The target is MAC-inhibitory protein, a CD59-family protein from the Otophysi, a group of bony fishes.

Target sequence: MKSLFSLLLILLTIHSVNTLKCYICSSKTTNDECNLNSEECQAPFDACMTTVAKLGAVKGIVKTCSNSKVCTGAASVASMDNNGNGVQISCCTSRLCNTSGAASIKAQRWLMLLPLILLSLLIRQHT

The binder is a nanobody with this starting sequence: QVQLQESGGGLVQPGGSLRLSCAASGSISSALYTGWYRQPPGKQREWVATIFNNGRIEYADSVKGRFAISRDNAKNTVYLQMNDLKPEDTAVYYCNAQSAFGPSWGQGTQVTVSS

Structure prediction before any mutation:
Amino acid sequence: MKSLFSLLLILLTIHSVNTLKCYICSSKTTNDECNLNSEECQAPFDACMTTVAKLGAVKGIVKTCSNSKVCTGAASVASMDNNGNGVQISCCTSRLCNTSGAASIKAQRWLMLLPLILLSLLIRQHT
Amino acid sequence: QVQLQESGGGLVQPGGSLRLSCAASGSISSALYTGWYRQPPGKQREWVATIFNNGRIEYADSVKGRFAISRDNAKNTVYLQMNDLKPEDTAVYYCNAQSAFGPSWGQGTQVTVSS
């Protein structure tokens, strides 16, 4: 009797987690503003989407529930130019996964330093 | 803000054809993508087709080869050409679009495929 009750509670909690939840916002300039509201996605939406757009001085962030095939397709055709203008789209499929909203414009310098930092640490270990 | 209005629905016999139109109040060429969804009677809404701003097109497997999506930027309209219609295609068809300001949805147009 207690084992059956525990199994029913587990099944009820599994059922409640089957719907995807996403942050929802329209045309905000900061990511913190875009993480204020969330919704359970209705069918057929099975992905969370973040759109970051920059056109000259205008910047916007949009978060929504999306269809995963549509989101993936949109992400593949979106692009930023060398000035950071254009559109970047991110897709994810876990609850509230669309927390990030900043376009990465110039992170390249920091990533190039990682091999040099790692090499210097290895040299210290051998001397 | 983009407002969308569908038209072209109706009653058609199996094997027949219809063309749906989705007219936009704002520039459709500024949308990241425009597409069609449908809701069969008593069922959940399902994805049908999408055209992206670069012209790439995707279809649901159930309509591939029978339906064709297209866009006319001069008329600010997206079309769904539906050929070889089947009773399973009976649904309310919804147009949607995504811009930098968020998603927009039309109110829907009824398509009924029946003998």

Numbering runs sequentially along each chain, not by an antibody scheme. The site spans a target helix bearing Lys69, Val70, Gly73, Ala74, Ser76 and Val77, strands bearing Met49, Val87 and Ile89, and a loop bearing Ala43, Pro44 and Phe45. The binder's CDR1 and CDR2 meet the helix, while framework residues cover the loop. Every structure and effect here is computed, with nothing measured in a lab.

## Design 1

In CDR1, Leu32 rests on the target's Val87, and Tyr33 on its Val70 and Ala74. If only predicted gains in binding are worth keeping, does L32A+Y33F qualify?

Result: It doesn't; predicted binding is about flat, so the start remains the running best. Ala32 only grazes the target's Ile89, while Phe33 keeps the helix contacts and adds the target's Met49. The tyrosine hydroxyl seems dispensable, though a gain and a loss could be cancelling.

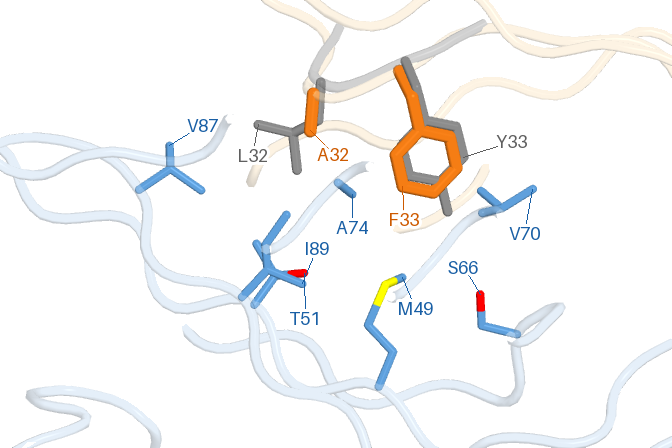
L32A+Y33F near the target's Met49, Val70, Ala74 and Val87, with old side chains gray, new ones orange and target residues blue. Each close-up shows one of several predicted models, with close polar atoms joined by dashes; the description keeps to bonds found in a majority of the models.

## Design 2

CDR2's Thr50 lies against the target's Val70, and CDR3's Ser99 has no lasting contact. True or false: T50N+S99Y is predicted to outperform the running best.

Result: False, it is predicted to underperform. Asn50 still meets the valine, and Tyr99 finds no steady partner. A polar amide may suit valine less than threonine's methyl group does, but either substitution could be responsible.

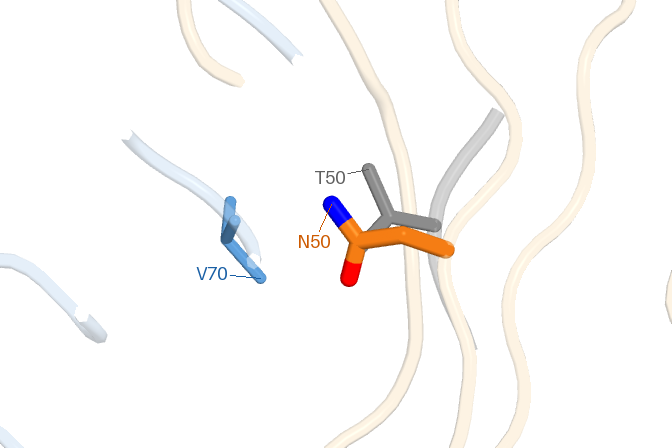
T50N beside the target's Val70.

## Design 3

Tyr33 covers the target's Val70 and Ala74, and CDR2's Phe52 spans those plus Gly73 and Val77. Does Y33V+F52L represent a predicted improvement?

Result: No, a regression. Val33 keeps its partners, but Leu52 reaches only Gly73 and Val77. The binder's Trp47 and Thr50 also leave Val70, and its Ala100 replaces Leu32 on the target's Val87. Removing both rings probably lets the binder settle differently on the helix.

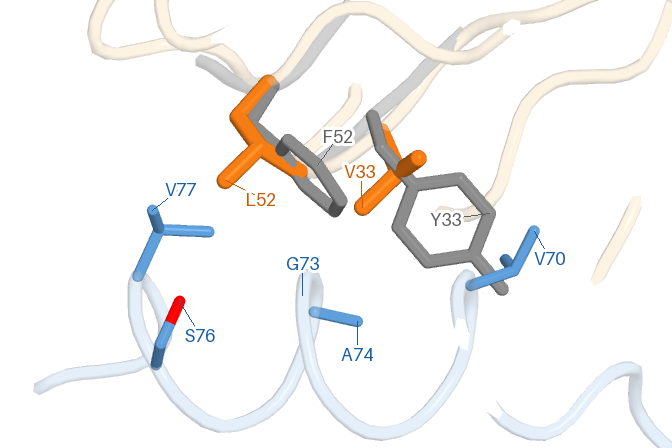
Y33V+F52L by the target's Val70, Gly73, Ala74 and Val77, with the old binder laid onto the new pose.

## Design 4

Tyr33 and Phe52 both lean on the target's Val70 and Ala74. Does Y33W+F52N make this a weaker binder in the prediction?

Result: Yes, far weaker. No reliable pose emerges, so the new contacts are unknown. Tryptophan may be too bulky here, and asparagine too small and polar for a greasy helix face.

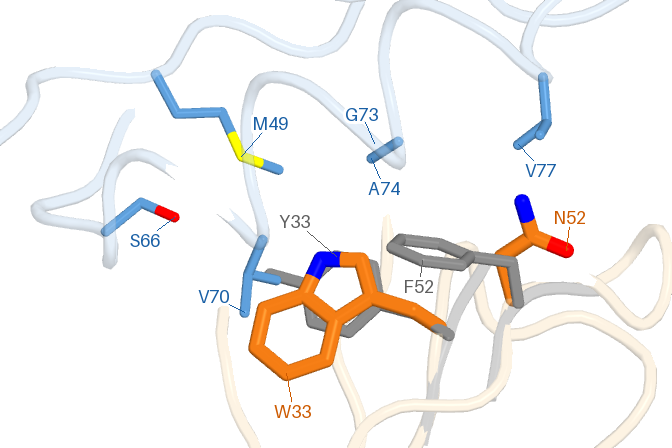
Y33W+F52N laid onto the earlier design's pose, near the target's Val70, Gly73, Ala74 and Val77.

## Design 5

Tyr33 sits on the target's Val70 and Ala74, and CDR2's Asn54 on its Val77. How would you describe the predicted impact of Y33R+N54P?

Result: Strongly negative, most likely. The binder cannot be placed with confidence. Arginine would bring charge onto a nonpolar patch, and proline could distort CDR2.

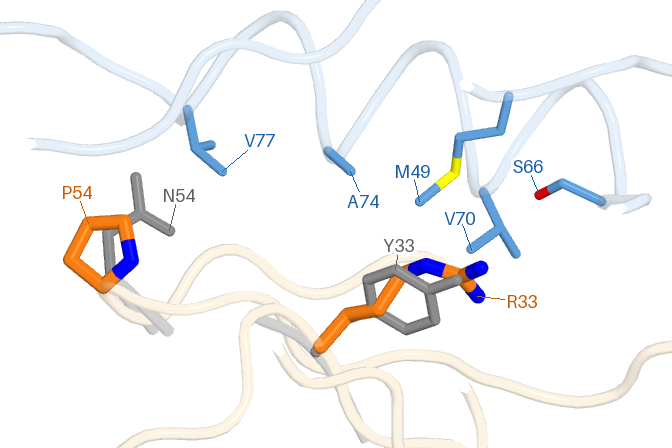
Y33R+N54P laid onto the earlier design's pose, near the target's Val70, Ala74 and Val77.

## Design 6

Phe52 lies along the target's helix, and CDR2's Arg56 hydrogen-bonds to the target's Ser76. Does F52L+R56G qualify as a predicted gain?

Result: It doesn't; predicted binding falls sharply. Leu52 keeps the target's Gly73, Ala74 and Val77 but misses Val70, and Gly56 holds no steady contact. Thinner packing and a floppier loop may compound each other.

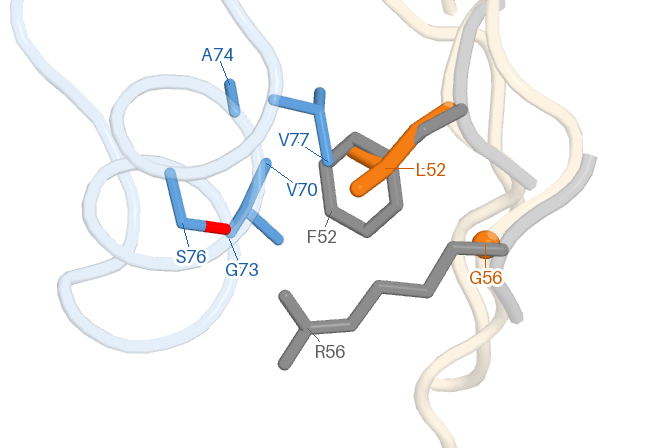
F52L+R56G beside the target's Val70, Gly73, Ser76 and Val77.

## Design 7

Thr50 contacts the target's Val70, while CDR3's Phe101 just brushes its Ser27 and Val62. True or false: T50W+F101L is expected to beat the running best.

Result: False, it is expected to do far worse, and its pose is uncertain. Since Phe101 contributes little contact, crowding of the helix by Trp50 is the likelier cause, though this is not isolated.

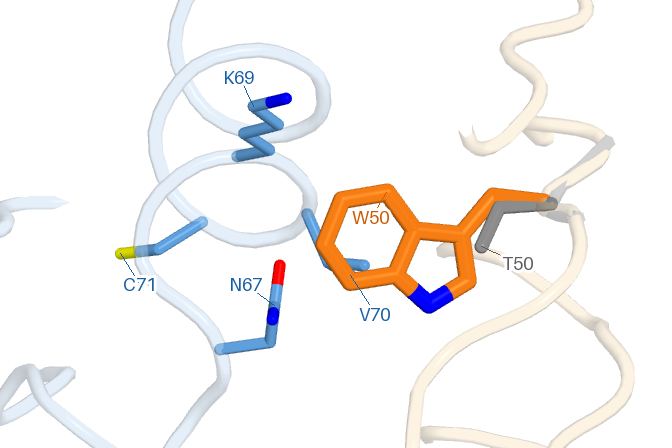
T50W laid onto the earlier design's pose, near the target's Asn67, Lys69 and Val70.

## Design 8

Tyr33 presses on the target's Val70 and Ala74, whereas Ser99 has no regular partner. Does Y33R+S99D improve predicted binding?

Result: No, it is a large regression, with no trustworthy pose. Both designs carrying Arg33 fare this way, which suggests that charge is unwelcome there, although neither tests it alone.

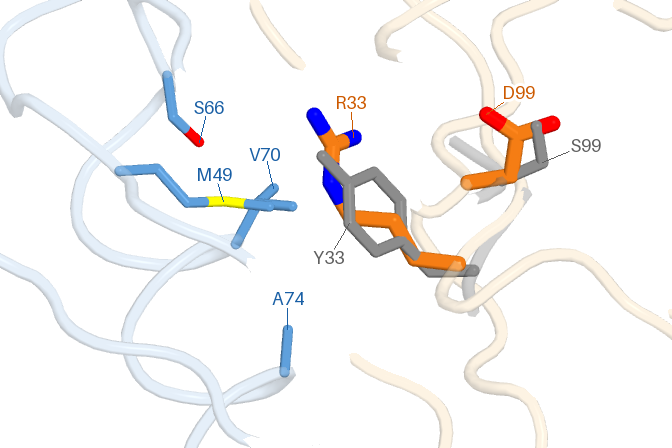
Y33R+S99D laid onto the earlier design's pose, near the target's Met49, Val70 and Ala74.

## Design 9

In CDR3, Gln98 skims the target's Met49 and Thr51, and Phe101 its Ser27 and Val62. Does Q98H+F101H weaken predicted binding?

Result: No, it is essentially unchanged. His98 settles against Met49 and hydrogen-bonds to Thr51, while His101 grazes Val62. The new bond may only repay the cost of shedding water from polar groups.

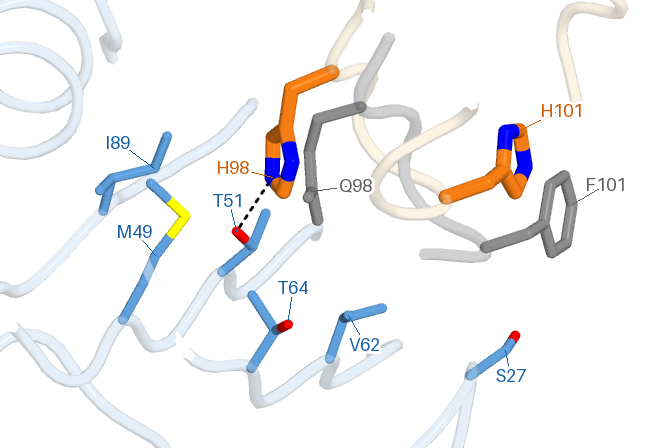
Q98H+F101H near the target's Ser27, Met49, Thr51 and Val62.

## Design 10

CDR2's Asn53 lightly touches the target's Val77, and Arg56 bonds to its Ser76. What is the predicted impact of N53S+R56L?

Result: Negligible, most likely. Ser53 keeps the light touch, and Leu56 gives up the hydrogen bond without finding a partner. That bond thus seems minor, and its loss alone probably does not explain design 6.

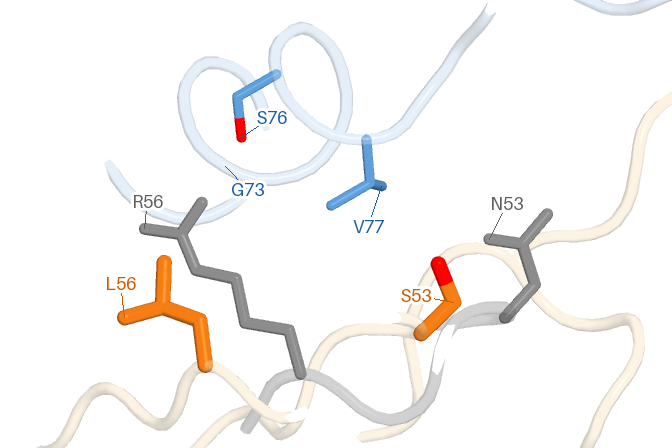
N53S+R56L beside the target's Gly73, Ser76 and Val77.

## Design 11

Leu32 meets the target's Val87, and Phe52 its Val70, Gly73, Ala74 and Val77. If only predicted gains count, does L32I+F52Y qualify?

Result: It qualifies; predicted binding goes up, and this becomes the running best. Ile32 shifts onto the target's Ile89. Tyr52 covers Gly73, Ala74 and Val77 without Val70, so that contact is evidently not essential for this residue. Isoleucine may fit the strand better while a flat ring still suits the glycine, but the credit cannot be divided.

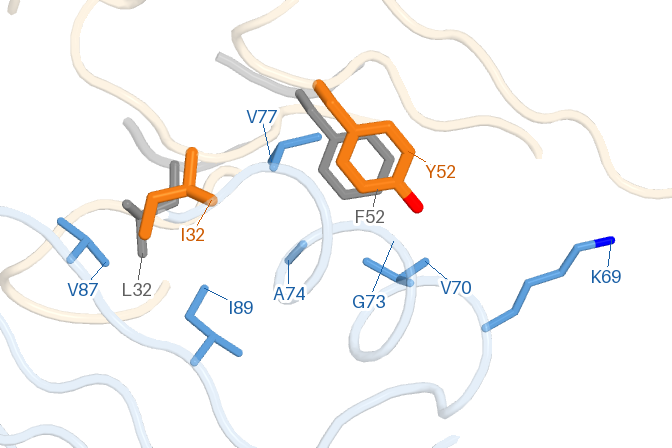
L32I+F52Y near the target's Gly73, Ala74, Val77, Val87 and Ile89.

## Design 12

In the new running best, Asn53 grazes the target's Val77 and Gln98 rests on its Met49. True or false: adding N53K+Q98L is predicted to outperform it.

Result: True, and both substitutions carry forward into the running best. Lys53 remains marginal, Leu98 stays on Met49, and CDR3's Pro103 gains contact with the target's Thr64. Nonpolar leucine plausibly suits methionine better than an amide does, though lysine may contribute too.

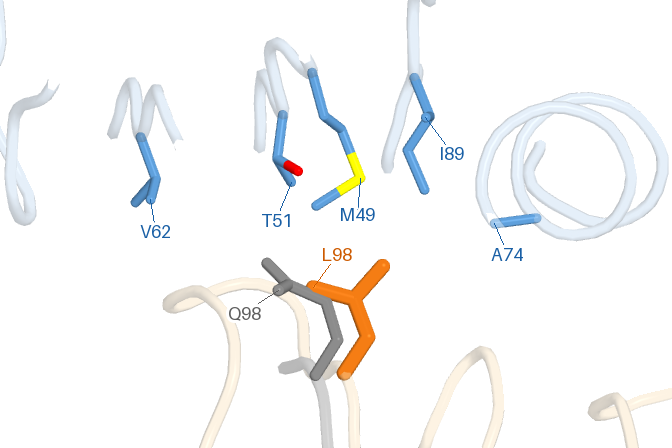
Q98L near the target's Met49, Thr51 and Val62.

## Design 13

CDR3's Ala100 is in faint contact with the target's Thr51, Ala53 and Val87, and Pro103 lies on its Thr64. Does A100P+P103H represent a predicted improvement?

Result: No; predicted binding is neither better nor worse. Pro100 nestles against the target's Leu55 and Val87. The binder's Phe101 gains the target's Ala53 and Val58, plus a backbone hydrogen bond to Ser27. His103 leaves Thr64 and only brushes Met49 and Val62, which may offset those gains.

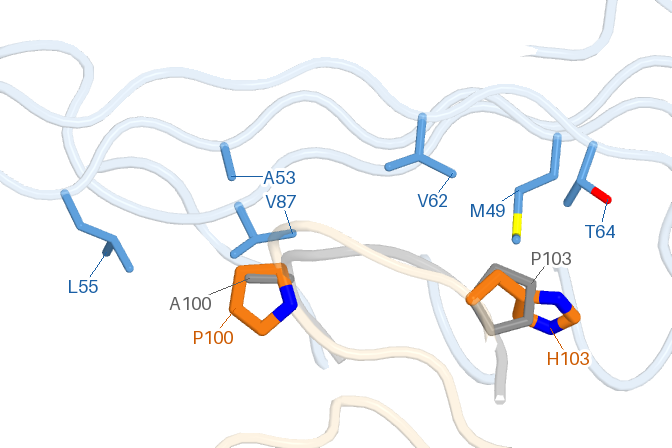
A100P+P103H near the target's Leu55, Val62, Thr64 and Val87.

## Design 14

Ile32 now sits among the target's Ala74, Val87 and Ile89, while Phe101 skims its Val62. Does I32F+F101I make a weaker binder in the prediction?

Result: No, it is about the same. Phe32 trades Ala74 for the target's Val77 and Ala78, and Ile101 remains peripheral. The binder's Tyr52 moves from Val77 to Val70, Lys53 closes on Val77, and Arg56 loses its bond to the target's Ser76. The larger ring seems to rearrange the packing without improving it.

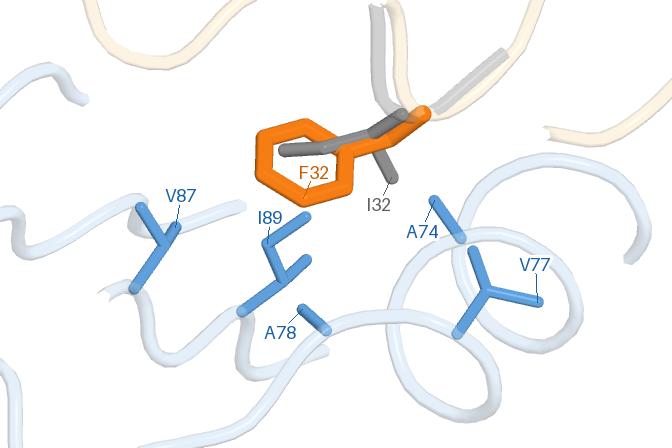
I32F among the target's Ala74, Val77, Ala78, Val87 and Ile89.

## Design 15

Ile32 bridges the target's Ala74, Val87 and Ile89, and Leu98 contacts its Met49. How would you describe the predicted impact of I32G+L98I?

Result: Strongly negative, most likely. Gly32 merely grazes the target's Val77, while Ile98 stays on Met49. Lost packing is a plausible cause, but alanine at 32 was tolerated in design 1, so glycine's flexibility or the branching of Ile98 may also matter.

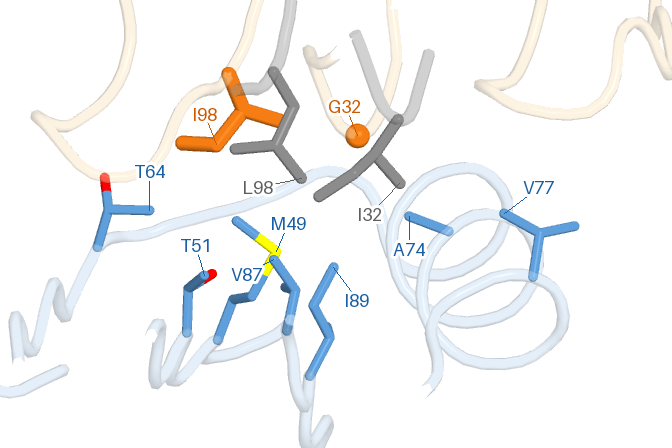
I32G+L98I near the target's Met49, Ala74, Val87 and Ile89.

## What the target wants

The best overall is design 12, carrying L32I+F52Y+N53K+Q98L. It is predicted to bind far better than the start, with a confidently modelled interface.

Final sequence: QVQLQESGGGLVQPGGSLRLSCAASGSISSAIYTGWYRQPPGKQREWVATIYKNGRIEYADSVKGRFAISRDNAKNTVYLQMNDLKPEDTAVYYCNALSAFGPSWGQGTQVTVSS

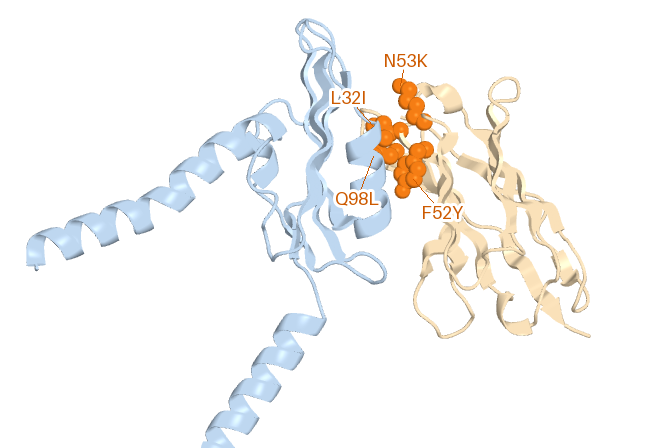
The final complex, with the target pale blue, the binder pale orange and side chains that differ from the start as orange spheres.

The predictions favor mostly nonpolar coverage of the target's helix and neighbouring strands. On the helix, that means tyrosine or phenylalanine at binder positions 33 and 52, and compact threonine at 50 against the target's Val70. On the strands, they favor a sizeable hydrophobe such as isoleucine at 32, against the target's Val87 and Ile89, and leucine at 98, against its Met49.

The binder's framework supplies the rest, with Tyr37, Gln44, Arg45 and Trp105 on the target's loop and Trp47 on its helix, though none was varied. Binder positions 53 and 101 look permissive, and extra hydrogen bonds bring no evident gain.

Because every substitution came paired, the cautions are inferences. The predictions argue against charge at 33, tryptophan at 33 or 50, loss of the ring at 52, proline at 54, and glycine at 32 or 56.